# Fitting a minibinder to a Hymenobacter toxin

How can a small protein grip a surface where oily aromatic rings sit among charges of both signs? That is the problem posed by this site on a Hymenobacter toxin, where burying a ring can also strip water from a charged neighbour.

Target sequence, possibly one domain of the toxin: MPSAVPPLREVAEYLREFKDKLQFFGFIIVDRDKNSSKTLLKLGINGDNVRSCLRELEPTDYFQGPTPNEQAGNPPVWVFGRELRGHEIYIKVHLGRPSRSVICISFHLAEHSITYPLKRKPHSLPPTDDSA

Starting minibinder, 64 residues: MTEKQKILKFINVVSYGLFQEIRKRFGGLPESVFYQINNPIKNERDAAKQVVRQYYGDSPDDDQ

Computed backbone of the complex, before any changes:
Amino acid sequence: MPSAVPPLREVAEYLREFKDKLQFFGFIIVDRDKNSSKTLLKLGINGDNVRSCLRELEPTDYFQGPTPNEQAGNPPVWVFGRELRGHEIYIKVHLGRPSRSVICISFHLAEHSITYPLKRKPHSLPPTDDSA
Amino acid sequence: MTEKQKILKFINVVSYGLFQEIRKRFGGLPESVFYQINNPIKNERDAAKQVVRQYYGDSPDDDQ
């Protein structure tokens, strides 16, 4: 069942919890098809670069989710997109276990266009009070 | 789970609990200020875990 796009504040709340756990426990990359490893090698990026990218995620980077995890017992997955070193990166994550690191399921070059349903239109006059 | 692993896990739970309470009570702080408050908590967690590792012997598989 496809999920509706969550309000920006729900994505912001998720990212706050994600980033708190990231700061406190770090992350683990689960690289089932080696696509994330291939991307890291191709772009010459290391774990610190990945951590910085994850730490900088904003609600406007949102693409999809929350979606039920295919692995029973694991938290729902969320998908974001973000540019890194001139390339659009597909980022799929979940919160992991309580009081443990967050989990990055995918961190690889986007194979298809990523849409950003929470981005503001660039030529609209922005309200200055929009909260994240 | 070994006694070492139980203590290391408990240190994670308690230190993150303090971190979570600060976020809950003072969640309007700027991100940078919030992380500056929490960095000492993370550092004390790591220092406490280091004492535990020194007592029981270090193992790469005990930390996460």
């Amino acid at each position: 069942m496809p999920s509706a796009v969550p309000p920006l504040r729900e994505v912001a709340e998720y990212l706050r919890e994600f980033k708190d756990k990231l700061q406190f426990f770090g992350f683990i990359i689960v690289d089932r098809d080696k696509n994330s490893s291939k991307t890291l090698l191709k772009l010459g990026i290391n774990g610190d670069n990945v951590r910085s990218c994850l730490r900088e995620l904003e609600p406007t980077d949102y693409f999809q989710g929350p979606t039920p995890n295919e692995q029973a017992g694991n938290p729902p997955v969320w998908v974001f997109g973000r540019e890194l070193r001139g390339h659009e990166i597909y980022i799929k994550v979940h919160l992991g276990r309580p009081s443990r690191s967050v989990i990055c399921i995918s961190f690889h070059l986007a194979e298809h266009s990523i849409t950003y349903p929470l981005k503001r239109k660039p030529h609209s006059l922005p309200p200055t009070d929009d909260s994240a | 789970m070994t006694e070492k692993q139980k203590i290391l896990k408990f240190i994670n739970v308690v230190s993150y609990g303090l971190f979570q309470e600060i976020r809950k009570r003072f969640g309007g702080l700027p991100e940078s200020v919030f992380y500056q408050i929490n960095n000492p908590i993370k550092n004390e967690r790591d220092a406490a875990k280091q004492v535990v590792r020194q007592y029981y012997g270090d193992s790469p598989d005990d930390d996460q």

Two binder helices face the target's helical residues R16, D20, K21, Q23, F24 and F25, near a target loop carrying P98, S99 and R100. Every structure and binding outcome here comes from computation rather than experiment. Each candidate mutates the current lead, initially the starting design.

## The aromatic patch and its rim

What does N38→L do in the binder's second helix?

Result: Predicted affinity rises, and this becomes the current lead. Asparagine only grazes target Q23, whereas leucine rests against Q23 and F24, probably giving the ring a better nonpolar partner. Binder Y16 and R23 also gain packing against target D20.

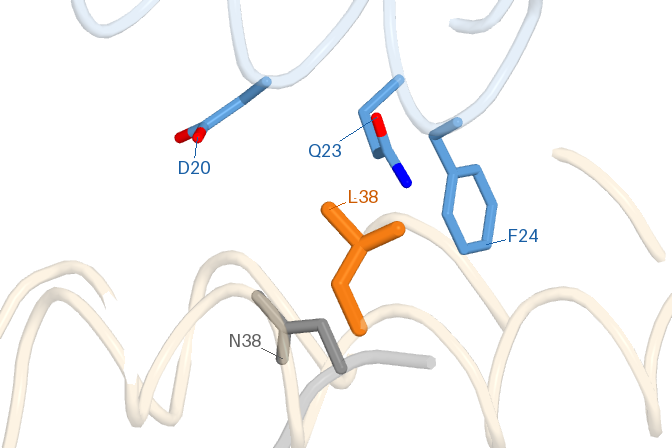
N38→L beside target D20, Q23 and F24, with the old side chain gray, the new one orange and target residues blue. Only one of the repeated predictions is pictured each time, with dashes for its possible hydrogen bonds; the text counts only contacts that most of the models share.

How does N12→Q/F19→W fare in the first helix?

Result: Predicted affinity falls sharply. In the current lead, N12 touches target F25 and F19 touches target D20. The candidate cannot be placed reliably, so crowding by the larger side chains is only a guess.

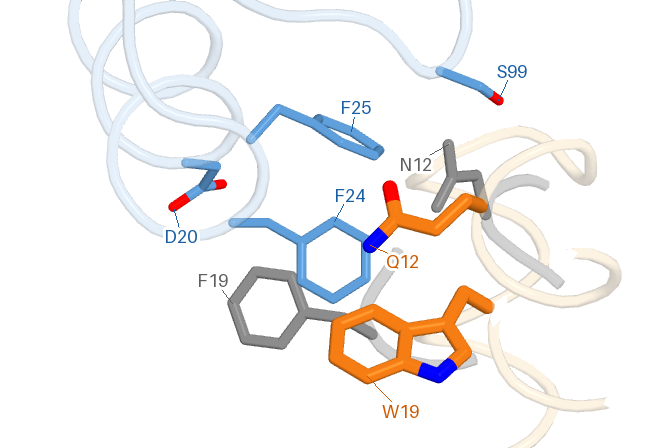
N12→Q/F19→W with target D20, F24, F25 and S99.

What about Y16→W/K42→L, one mutation on each helix?

Result: The pair is expected to reduce affinity. Tryptophan keeps tyrosine's contacts with target D20, K21, F24 and F25, while leucine keeps target F24 and adds Q23. Binder F19 gains contact with F24 as binder S15 loses it. These shifts do not clearly explain the decline.

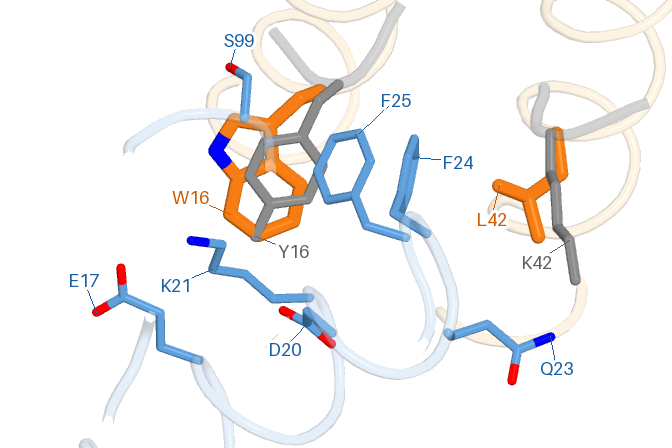
Y16→W/K42→L among target E17, D20, K21, Q23, F24, F25 and S99.

What follows from N12→H/R23→E in the first helix?

Result: A large drop in predicted affinity, with no dependable bound structure. Binder N12 had touched target F25, and binder R23 had formed a salt bridge with target D20. Glutamate might repel that aspartate, though the histidine could also contribute.

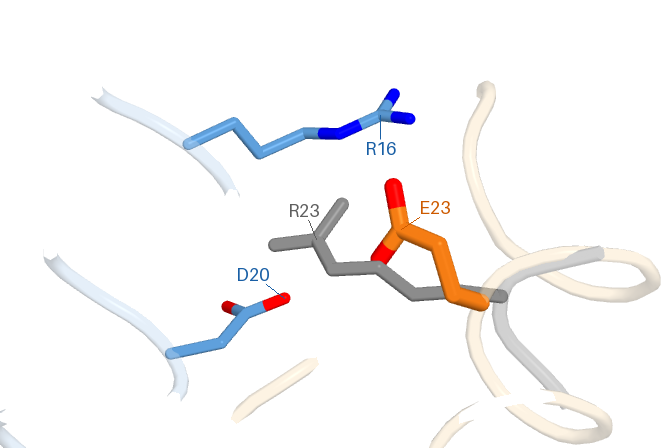
R23→E near target R16 and D20, with the candidate laid onto the earlier design's pose.

How does the second helix take L38→N/K42→R?

Result: Modelled affinity falls steeply. Both original side chains touch target F24, and L38 also meets target Q23, but the candidate's placement is uncertain. Undoing the earlier leucine gain plausibly accounts for part of the loss.

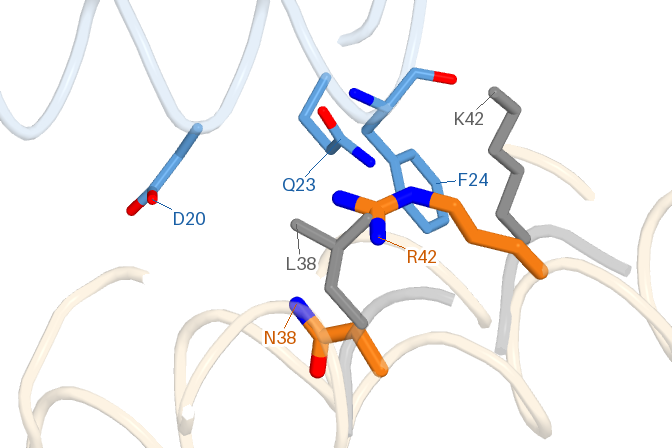
L38→N/K42→R near target D20, Q23 and F24, with the candidate overlaid on the earlier design's pose.

## The target loop and the neighbouring helix

What happens with N12→Q/S15→L in the first helix?

Result: Predicted affinity falls. Glutamine retains target F25 and adds a hydrogen bond to the S99 backbone, while leucine, like serine, touches target F24. However, binder Y16 trades target D20, K21 and F24 for P98 and S99, which may cost more than the new bond provides.

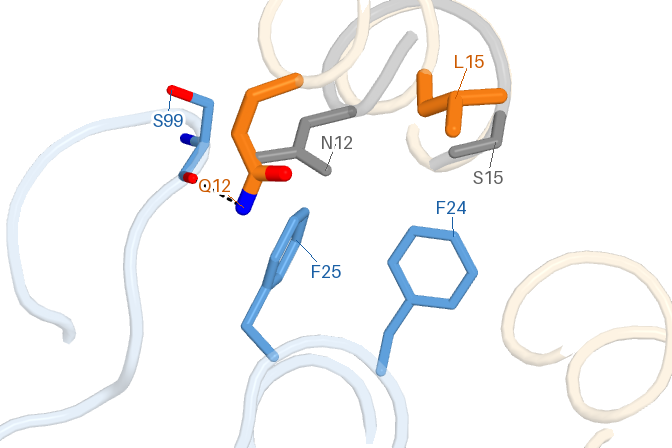
N12→Q/S15→L with target F24, F25 and S99.

And K9→R/N12→D, on the same helix?

Result: This pair is expected to enhance affinity and joins L38 in the current lead. Lysine had no stable contact, but arginine hydrogen-bonds to the backbone of target P98 and S99 and lies against R100 despite their like charges. Aspartate preserves the contact with target F25. Arginine's several hydrogen-bond donors probably suit the loop, although neither mutation is tested alone.

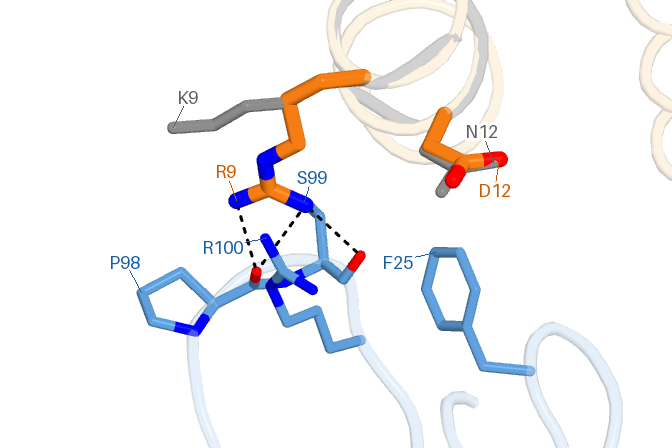
K9→R/N12→D with target F25, P98, S99 and R100.

What does S15→F/L38→T do across the two helices?

Result: Predicted affinity holds about level, and the current lead stays. Position 15 still touches target F24, but threonine gives up leucine's contacts with target Q23 and F24, and binder N39 loses its hydrogen bond to Q23. The added ring, or binder F19's new contact with F24, may compensate.

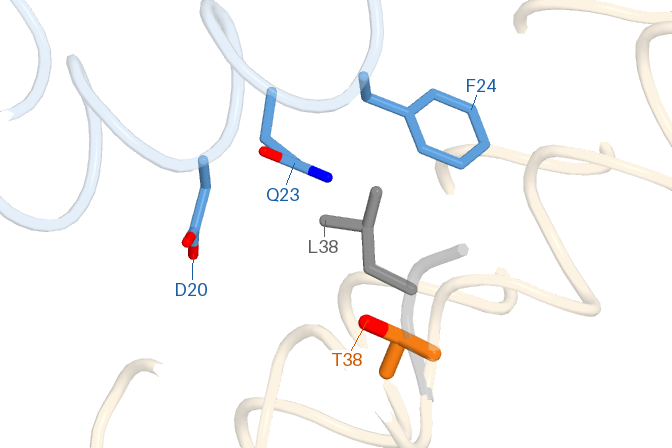
L38→T beside target D20, Q23 and F24.

Where does R9→K/Y16→V leave the first helix?

Result: It is expected to reduce affinity greatly, and no trustworthy complex emerges. Binder R9 had bonded to the target loop, while Y16 had spanned target D20, K21, F24 and F25. Valine is probably too small to cover that surface, but the two effects cannot be separated.

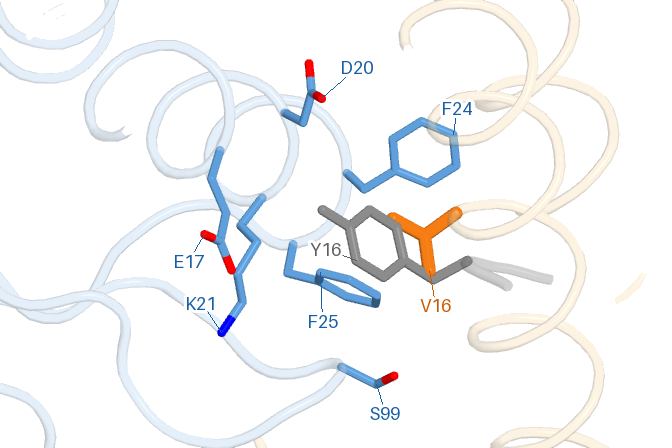
Y16→V among target E17, D20, K21, F24, F25 and S99.

What is the effect of R23→T alone, further along that helix?

Result: Computed affinity declines. Arginine lies against target R16 and pairs with D20, whereas threonine scarcely reaches D20. Binder R9 also loses its hydrogen bonds to the loop. The salt bridge seems worth having even with the positive R16 nearby.

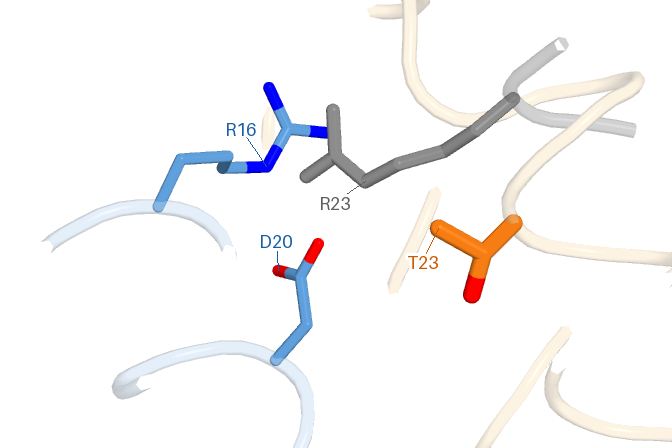
R23→T beside target R16 and D20.

## The flanks of the aromatic patch and the binder's periphery

How does I41→S/R45→W play out in the second helix?

Result: Predicted affinity plunges. Both original residues touch target F24, and R45 hydrogen-bonds to its backbone, but neither replacement keeps a steady contact. Binder L38 and K42 also lose interactions with target Q23. A new hydrogen bond from binder Y35 to target D20 apparently cannot make up for this.

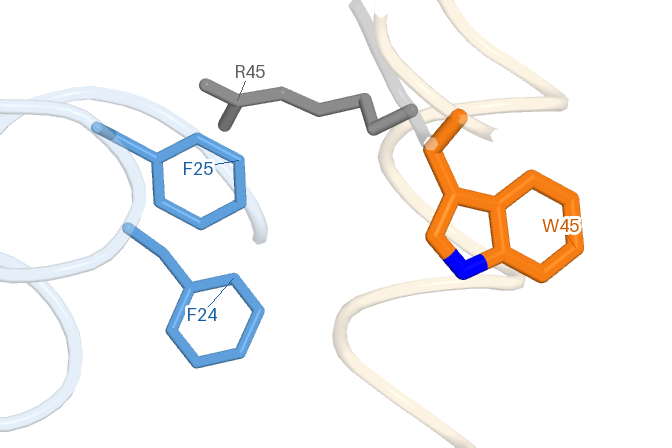
R45→W with target F24 and F25.

What comes of V13→D in the first helix?

Result: The mutation is expected to reduce affinity. Valine just brushes target S99. Aspartate hydrogen-bonds to it, but binder R9 loses its bonds to the P98 and S99 backbone, which looks like a poor exchange.

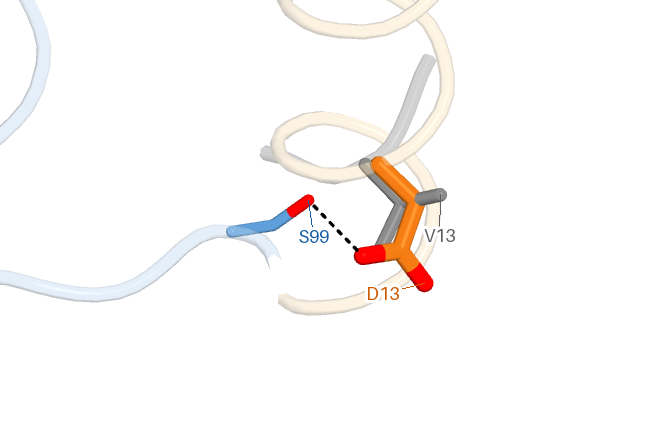
V13→D beside target S99.

What does P60→A do in a binder loop?

Result: Predicted affinity is essentially unchanged, so proline stays. Neither residue has a lasting contact with the target.

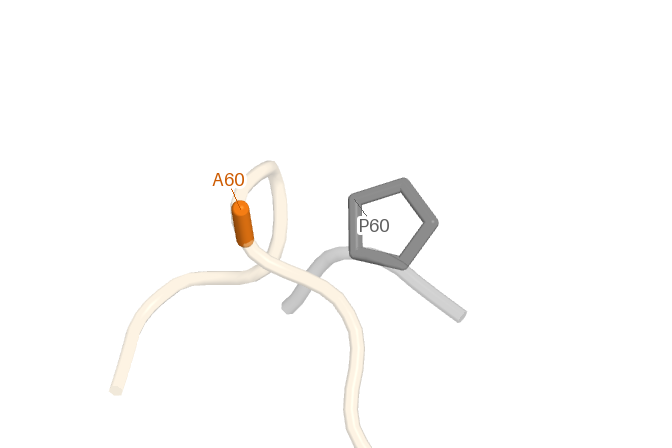
P60→A with the old binder laid onto the new pose and no target residue close enough to draw.

How about N39→H in the second helix?

Result: There is little change in modelled affinity, and the mutation is not kept. Histidine loses asparagine's hydrogen bond to target Q23 and finds no stable substitute, suggesting that this bond is dispensable.

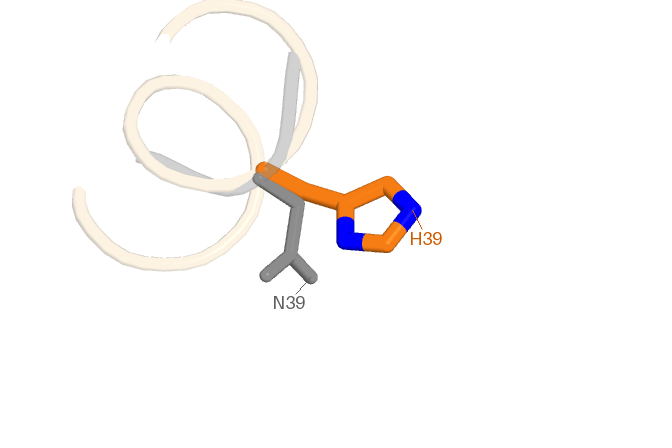
N39→H with the old binder overlaid on the new pose and no target residue within drawing range.

What happens when R9→K/L38→F alters both helices?

Result: Predicted affinity drops far below that of the current lead. Lysine loses arginine's backbone bonds and packing at the loop, yet remains near the positive target R100. Phenylalanine keeps target Q23 and F24 and adds D20. The lost loop contacts are a likely cause, though the bulkier ring may share the blame.

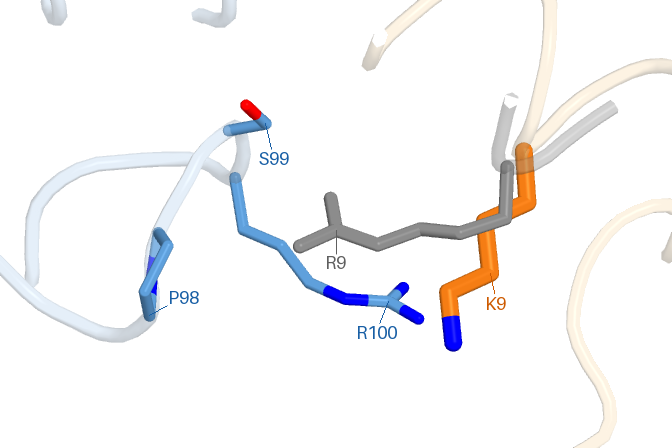
R9→K beside target P98, S99 and R100.

What does P40→A/I41→L bring to the second helix?

Result: Predicted affinity rises, and both mutations enter the current lead. Position 40 has no steady target contact before or after, and leucine touches target F24 as isoleucine did. Binder L38 gains contact with target D20. Alanine and leucine both favor helices more than the residues they replace, so a better-formed helix is one possible explanation.

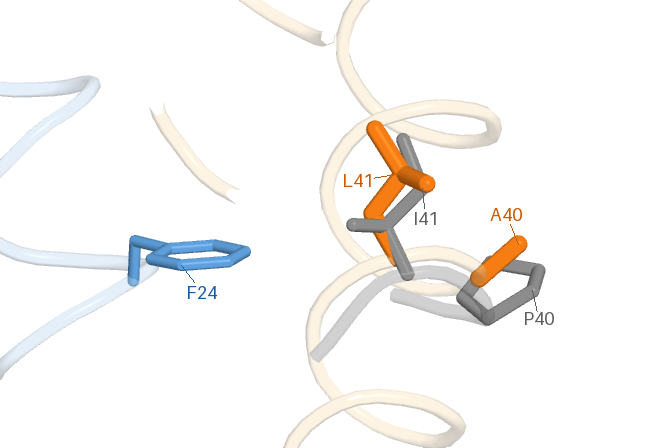
P40→A/I41→L with target F24.

How does Y35→S/K42→R compare, on the same helix?

Result: Expected affinity is about the same, and the current lead stands. Serine replaces tyrosine's packing against target Q23 with hydrogen bonds. Arginine, like lysine, bonds to the Q23 backbone and lies against target F24, so both positions appear to keep a role.

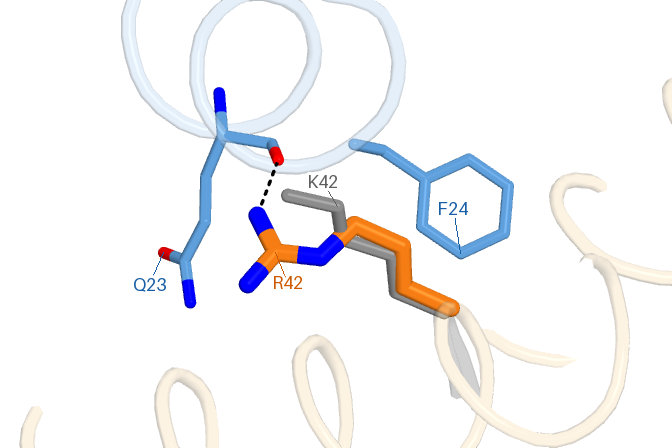
K42→R beside target Q23 and F24.

What about Q20→K in the binder's first helix?

Result: Predicted affinity hardly moves, and glutamine is retained. Neither side chain engages the target consistently.

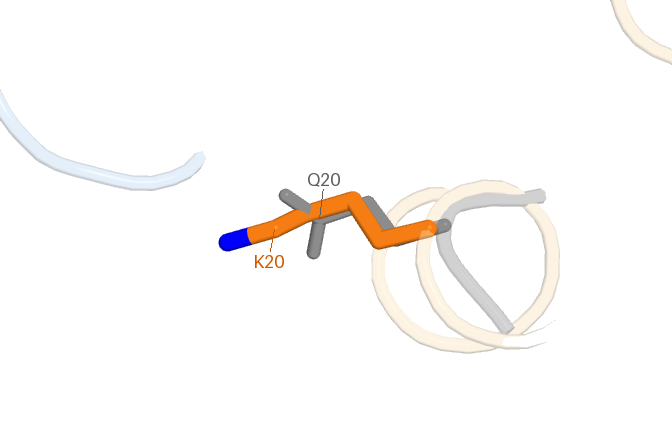
Q20→K, with no target residue near enough to show.

## The whole interface

The best design carries K9→R/N12→D/N38→L/P40→A/I41→L. Its predicted affinity is far above that of the starting design, and its interface is modelled with confidence.

Final sequence: MTEKQKILRFIDVVSYGLFQEIRKRFGGLPESVFYQILNALKNERDAAKQVVRQYYGDSPDDDQ

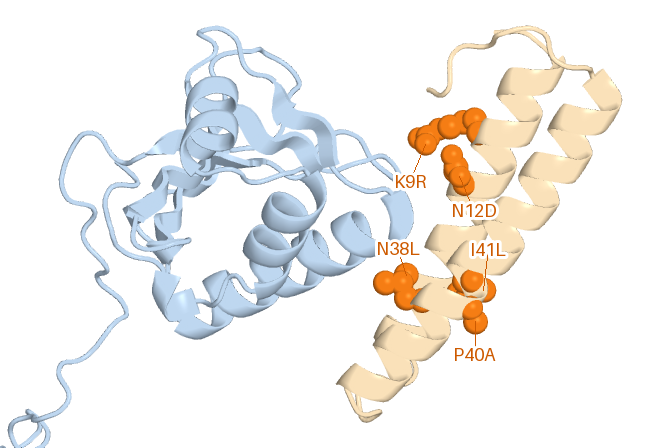
The final complex, with the target pale blue, the binder pale orange and side chains that differ from the start as orange spheres.

What does this target want from a binder? The predictions favor surrounding target F24 with leucines at binder positions 38 and 41, alongside S15 and a Y16 that also spans target D20, K21 and F25. Long basic side chains at binder 42 and 45 combine packing with hydrogen bonds to the target backbone. Around this core, the predictions favor arginine at binder 9 for the loop backbone and at binder 23 for target D20. Binder E31 also pairs with target R16 in the final model, though it is never varied. Binder D12, A40 and L41 arrive in paired mutations, so their individual value is unknown.

Binder positions 20, 35, 39 and 60 tolerate the replacements tried. The predictions disfavor giving up either of the arginines at 9 and 23, stripping contacts from 41 and 45 together, and gaining a hydrogen bond to target S99 at the expense of the contacts made by binder R9 or Y16.